# Side-chain replacements in a minibinder against ribonuclease VapC

Target, ribonuclease VapC from the Terrabacteria group: MKLVDANVLLYAVDRGAEHHRVAKAWLDAAIAGPETVLMPWVSLLAFVRLVTHPSVYEHPLQVGQALDVVDGWLAAAAVVAPEPDARHAARLRELLDATGRGGNLVNDAHLAALALAHRASVVTFHSDFGRFPGVTWERPD

Starting binder: MPREFTPEFEEAFREFLRAMGLSEEDVDEIVERVKAEGGASAALDEILNLMINVDDDEELKAFRDFMKEEAGDLNFYIVYAN

Computed backbone of the complex, before any changes:
Amino acid sequence: MKLVDANVLLYAVDRGAEHHRVAKAWLDAAIAGPETVLMPWVSLLAFVRLVTHPSVYEHPLQVGQALDVVDGWLAAAAVVAPEPDARHAARLRELLDATGRGGNLVNDAHLAALALAHRASVVTFHSDFGRFPGVTWERPD
Amino acid sequence: MPREFTPEFEEAFREFLRAMGLSEEDVDEIVERVKAEGGASAALDEILNLMINVDDDEELKAFRDFMKEEAGDLNFYIVYAN
Repeated sequence: MKLVDANVLLYAVDRGAEHHRVAKAWLDAAIAGPETVLMPWVSLLAFVRLVTHPSVYEHPLQVGQALDVVDGWLAAAAVVAPEPDARHAARLRELLDATGRGGNLVNDAHLAALALAHRASVVTFHSDFGRFPGVTWERPD
Repeated sequence: MPREFTPEFEEAFREFLRAMGLSEEDVDEIVERVKAEGGASAALDEILNLMINVDDDEELKAFRDFMKEEAGDLNFYIVYAN
């Protein structure tokens, strides 16, 4: 299973991003492929918030356009939006205690905890996931 | 404009990370990782990931302005075809 970080989603729709071609190609192939693609709501909400944000993008999407993109992803047979299970808070505690930090790492620890629960690899351009014990991660190529 | 990880860019990047409220330990760790992974390109990835975790409009604009001014990256916009 592959669990998708928000930066992959953002690069996939941003034709101006350096990683656009790689992110879009990976995402299109993954969605059409046989392996389950986990798109957690923390990643989907970050995507919607940023692509609609006039302080981030010069020509942002309207909310309806951003949600149409999300609908398209969730309609794919391979795509599942995972939910935290009853052990999620315990996993978060273990991951954040191991780093000794909170703040900006909390959302990454949330993704890491979801990945552990599903035995998934985190797909991201952000290598900081190496700090979370037992979490595997990979960059789209 | 070429995107190089010069000493000048590194200092600006460190100052920006400090202004975002990151501890010196976090700043050093991020800079070490960025240098190991590809310099300026990896710094842009890091900045996007920090933006993902910010819900203040003025801070998000500051991230975008840093990207445009210091990194020379003018490609952070959606050219999504209708």

All structures and binding changes described here were computed predictions, not laboratory measurements.

## Helix 2 and the C-terminal loop

With E to D at positions 25 and 37 of the binder, predicted affinity stayed put, and the starting design remained the baseline. In helix 2, position 25 lost a marginal contact with target R101, while the shorter D37 still hydrogen-bonded to target S127.

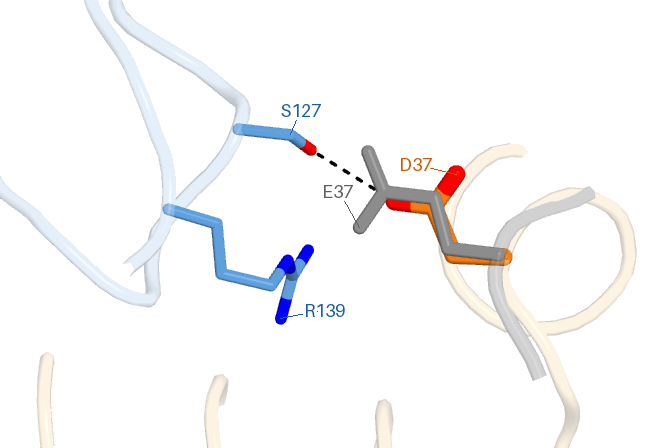
E to D at position 37 beside target S127 and R139, with the old side chain gray, the new one orange and target residues blue. Throughout, dashed lines are the polar contacts of just the one model drawn; a bond that most other predictions lack is treated as absent in the text.

The candidate with N to M at position 75 and A to S at position 81 was predicted to be a far stronger binder and became the baseline. In the C-terminal loop, N75 had rested on target G16, whereas M75 lay against target Y11 and A17, and binder F76 gained contacts with target D14 and V56. Methionine's long nonpolar chain plausibly suited the tyrosine ring. Position 81 made no lasting contact, but neither replacement was tested alone.

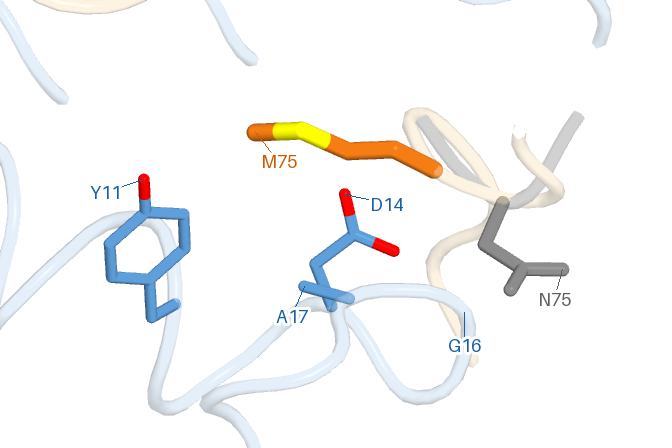
N to M at position 75, with target Y11, D14, G16 and A17.

The modelled affinity conferred by R to K at position 64 and I to F at position 78 trailed the baseline's. In helix 4, K64 kept its contact with target V56 and added S55, while F78 met the same nonpolar target patch as isoleucine: V13, V51, Y57 and L61. Backbone hydrogen bonds to target R49 and D14 disappeared, perhaps because the bulkier ring shifted the fit, though either replacement could have been responsible.

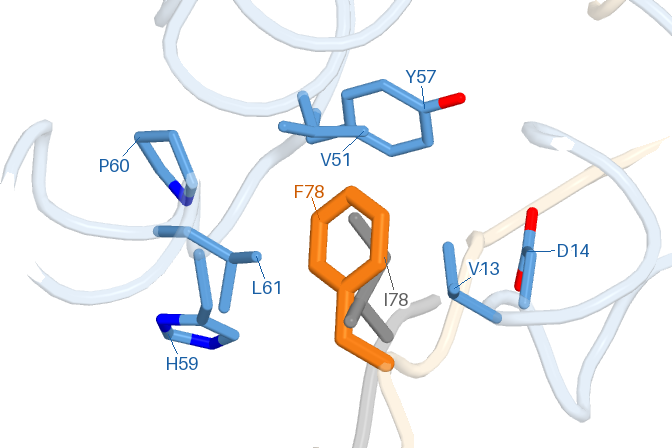
I to F at position 78, with target residues including V13, V51, Y57 and L61.

## Helix 3 and the loop after it

Once D to Y at position 45 and E to N at position 46 were introduced, expected binding fell far below the baseline. In helix 3, D45 had hydrogen-bonded to target Y11 and H19, and E46 to target H126. The candidate could not be placed reliably, so its contacts were unknown. Losing both carboxylates while adding a large ring may have disrupted this polar region.

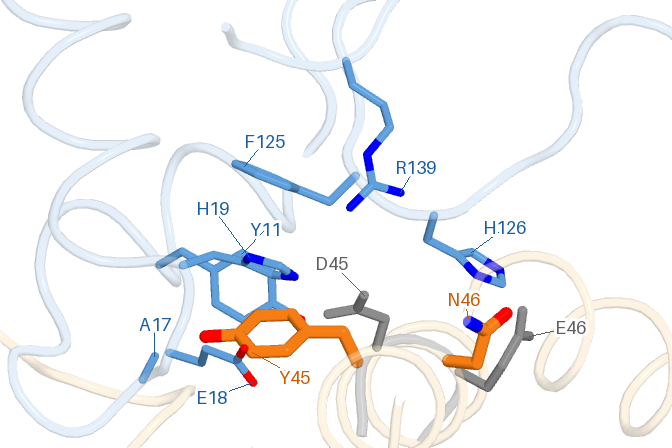
D to Y at position 45 and E to N at position 46, laid onto the earlier design's pose near target Y11, H19 and H126.

Predicted binding under R to N at position 3 and D to E at position 55 was preserved, and the baseline stood. Both loop positions were peripheral before and after: position 3 had no stable partner, and either acid at position 55 only grazed target R49.

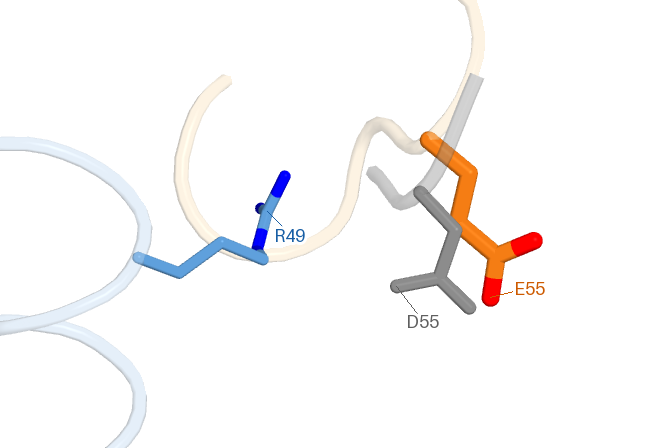
D to E at position 55, with target R49.

Against the baseline, D to S at position 45 was predicted to lose on binding. Serine retained the hydrogen bonds to target Y11 and H19, so the contacts did not explain the loss. Aspartate's charge may have mattered, which would also fit the earlier tyrosine candidate.

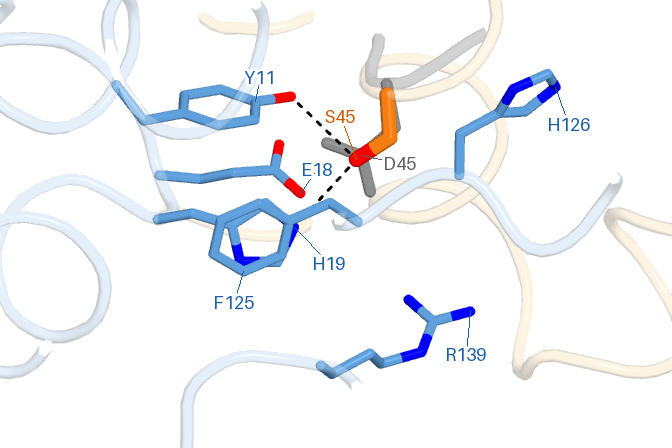
D to S at position 45, with target residues including Y11, E18 and H19.

## The C-terminal loop and helices 3 and 4

With Y to D at position 77 and Y to F at position 80, predicted affinity increased, and both entered the baseline. Position 77 traded backbone hydrogen bonds with target D14 and R15 for backbone pairing with target H59. Position 80 left target L61, Q65 and V69 to pair with the backbone of target V13 and lean on R15. Binder F76 also paired with target E58, and binder I78 moved from target V13 and V51 to H59. The gain may have come from this reseating of the whole loop.

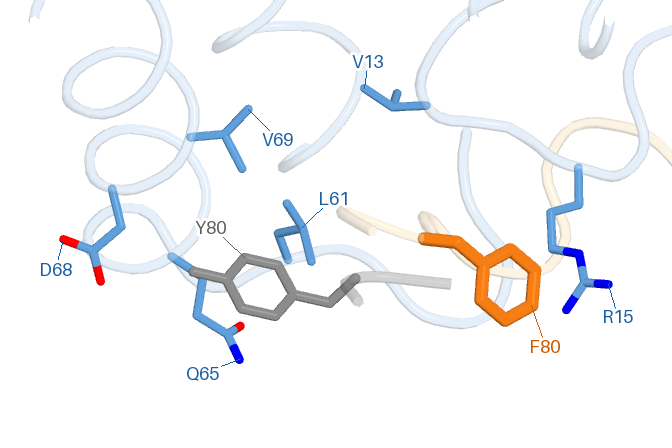
Y to F at position 80, with target residues including V13, R15, L61 and Q65.

The candidate with N to H at position 49 was no different from the baseline in computed binding and was set aside. This helix 3 position stayed against target H126 and added a hydrogen bond to target D108. The cost of stripping water from polar groups may have offset the new bond.

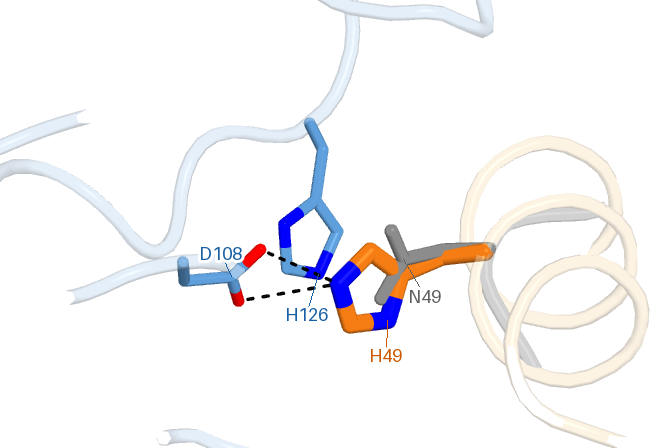
N to H at position 49, with target D108 and H126.

The predicted affinity conferred by D to Y at position 73 trailed the baseline's by a wide margin. D73 had no consistent target contact, and tyrosine merely brushed target E18. However, binder F76 lost its backbone hydrogen bonds with target D14 and E58, and binder R64 its bond to target V56. Aspartate may have helped indirectly, by shaping the loop.

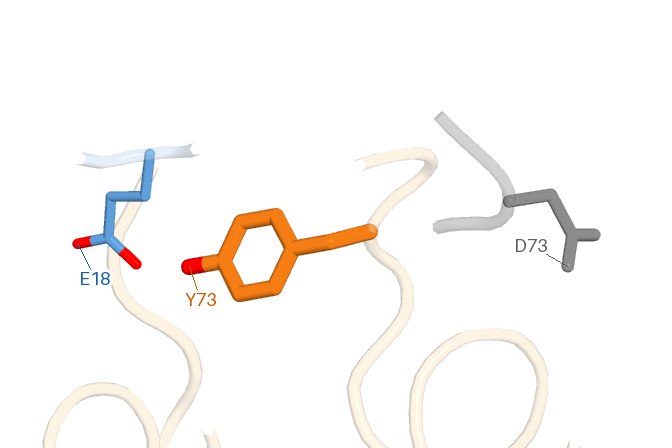
D to Y at position 73 near target E18, with the old binder laid onto the new pose.

Once K to R at position 61 was made, binding was expected to stay level, leaving the baseline unchanged. In helix 4, arginine turned a glancing contact with target S55 into a hydrogen bond. Bonds lost elsewhere, to target S127 and V56, possibly cancelled any benefit.

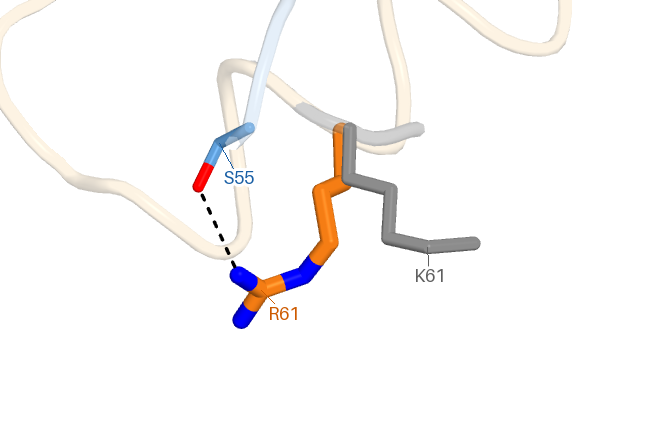
K to R at position 61, with target S55.

Modelled binding under N to H at position 49 and I to L at position 78 was impaired. H49 again bonded to target D108, and its neutral result alone pointed to the leucine. L78 left target H59 for V13, D14, V51 and Y57, while binder F76 lost its backbone bonds to the target. The added packing apparently did not compensate for disturbing the loop.

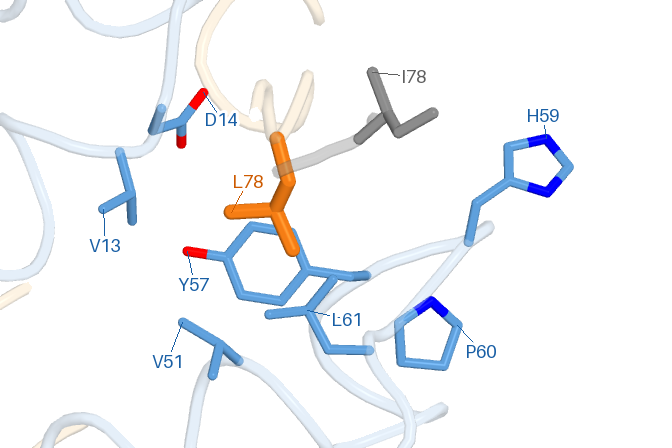
I to L at position 78, with target residues including V13, V51, Y57 and H59.

Against the baseline, D to Y at position 73 with F to D at position 76 lost on predicted binding. Unlike D73, Y73 engaged target D14, G16 and A17. D76 lay against target E58, giving up phenylalanine's backbone bonds and its nonpolar contact with target V56 and Y57, which binder M75 took over. This rearrangement may explain why the loss was smaller than with Y73 alone.

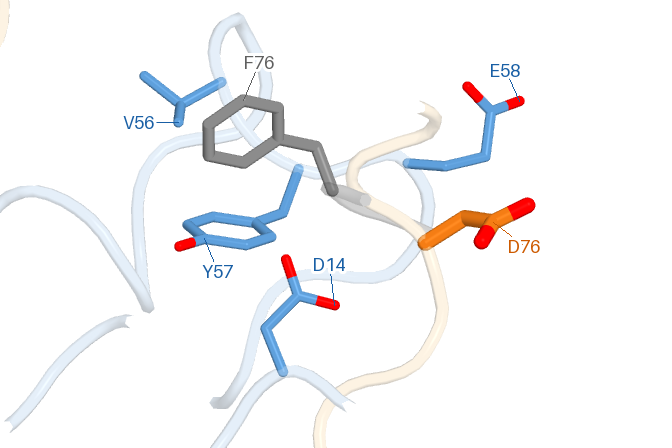
F to D at position 76, with target D14, V56, Y57 and E58.

With D to Y at position 73 and V to L at position 79, computed affinity dropped sharply. V79 had occupied the target patch of V13, V51, Y57 and L61, whereas L79 paired with the backbone of target V13 and rested on R15. Y73 only skimmed target E18. Since that tyrosine alone had been very costly, leucine's share remained unclear.

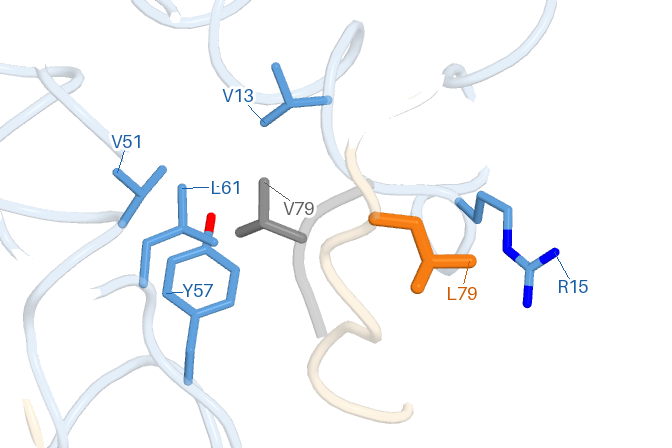
V to L at position 79, with target V13, R15, V51, Y57 and L61.

The candidate with L to G at position 44 and L to V at position 74 was predicted to bind more weakly than the baseline. L44 had lightly touched target Y11 and E18; glycine only grazed Y11 and may have loosened helix 3. The shorter V74 largely withdrew from target G16, and the loop's backbone pairing with target E58 and H59 vanished. The replacements' effects could not be separated.

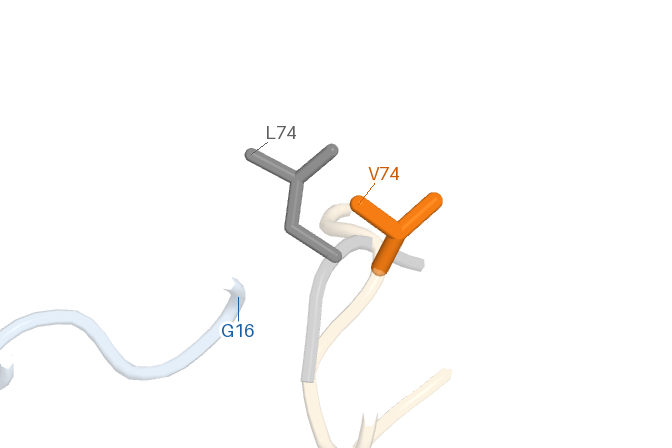
L to V at position 74, with target G16.

## The loops flanking helix 4

The predicted affinity conferred by V to S at position 54 exceeded the baseline's, and serine was carried forward. Either residue hydrogen-bonded through its backbone to target R49, so local contacts did not explain the gain. Elsewhere, binder E37 gained a salt bridge with target R139 and binder I52 settled against target N7, suggesting a subtle shift in seating.

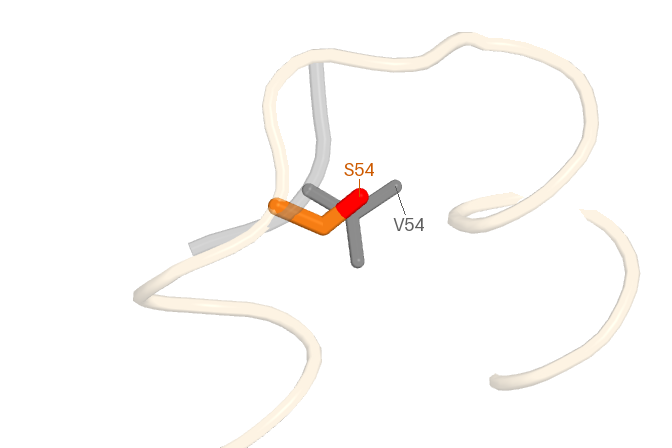
V to S at position 54, with no target residue close enough to draw.

Once D to Y at position 73 was applied to this new baseline, expected binding decreased steeply. Tyrosine touched target A17 and removed a negative charge from beside target E18. Yet binder R64 lost its hydrogen bond to target V56, and binder L74 and M75 left target G16 and L10, respectively. Relieving the repulsion apparently mattered less than preserving the loop's arrangement.

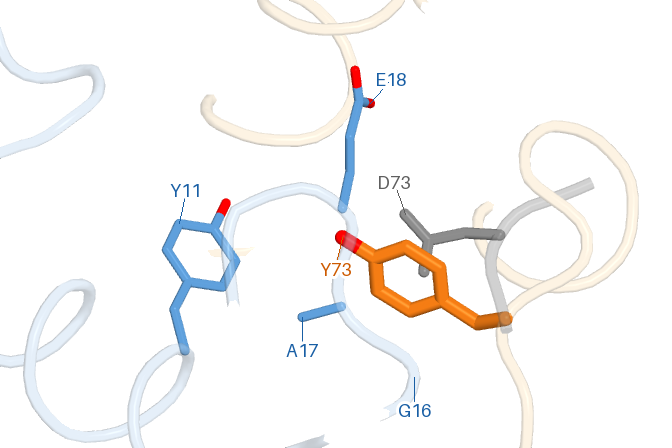
D to Y at position 73, with target Y11, G16, A17 and E18.

## The whole interface

The best design carried S54, M75, D77, F80 and S81 and was predicted to bind far better than the starting binder.

Final binder: MPREFTPEFEEAFREFLRAMGLSEEDVDEIVERVKAEGGASAALDEILNLMINSDDDEELKAFRDFMKEEAGDLMFDIVFSN

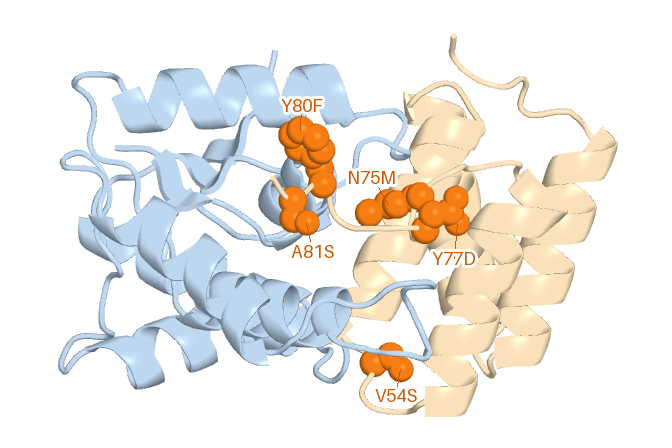
The final complex, with the target pale blue, the binder pale orange and side chains that differ from the start as orange spheres.

The predictions favored a binder that combined a helical face with a closely fitted C-terminal loop. On helix 3, they preferred aspartate at position 45, facing target Y11 and H19, beside E46, which bonded to target H126. Nonpolar binder L48 and I52 covered target N7 and L10, and charged binder D26, E29 and R33 formed salt bridges, though none of these five was varied.

In the loop, the favored arrangement placed nonpolar side chains at positions 74 to 76 and 79: M75 against target Y11, F76 against target V56 and Y57, and V79 in the patch around target V51. It retained I78 and combined D77 with F80, whose backbones paired with the target's. Serine was preferred to valine at position 54. The predictions argued against tyrosine at position 73 and against replacements that broke the backbone bonds of binder F76, while extra hydrogen bonds from positions 49 and 61 brought no computed gain.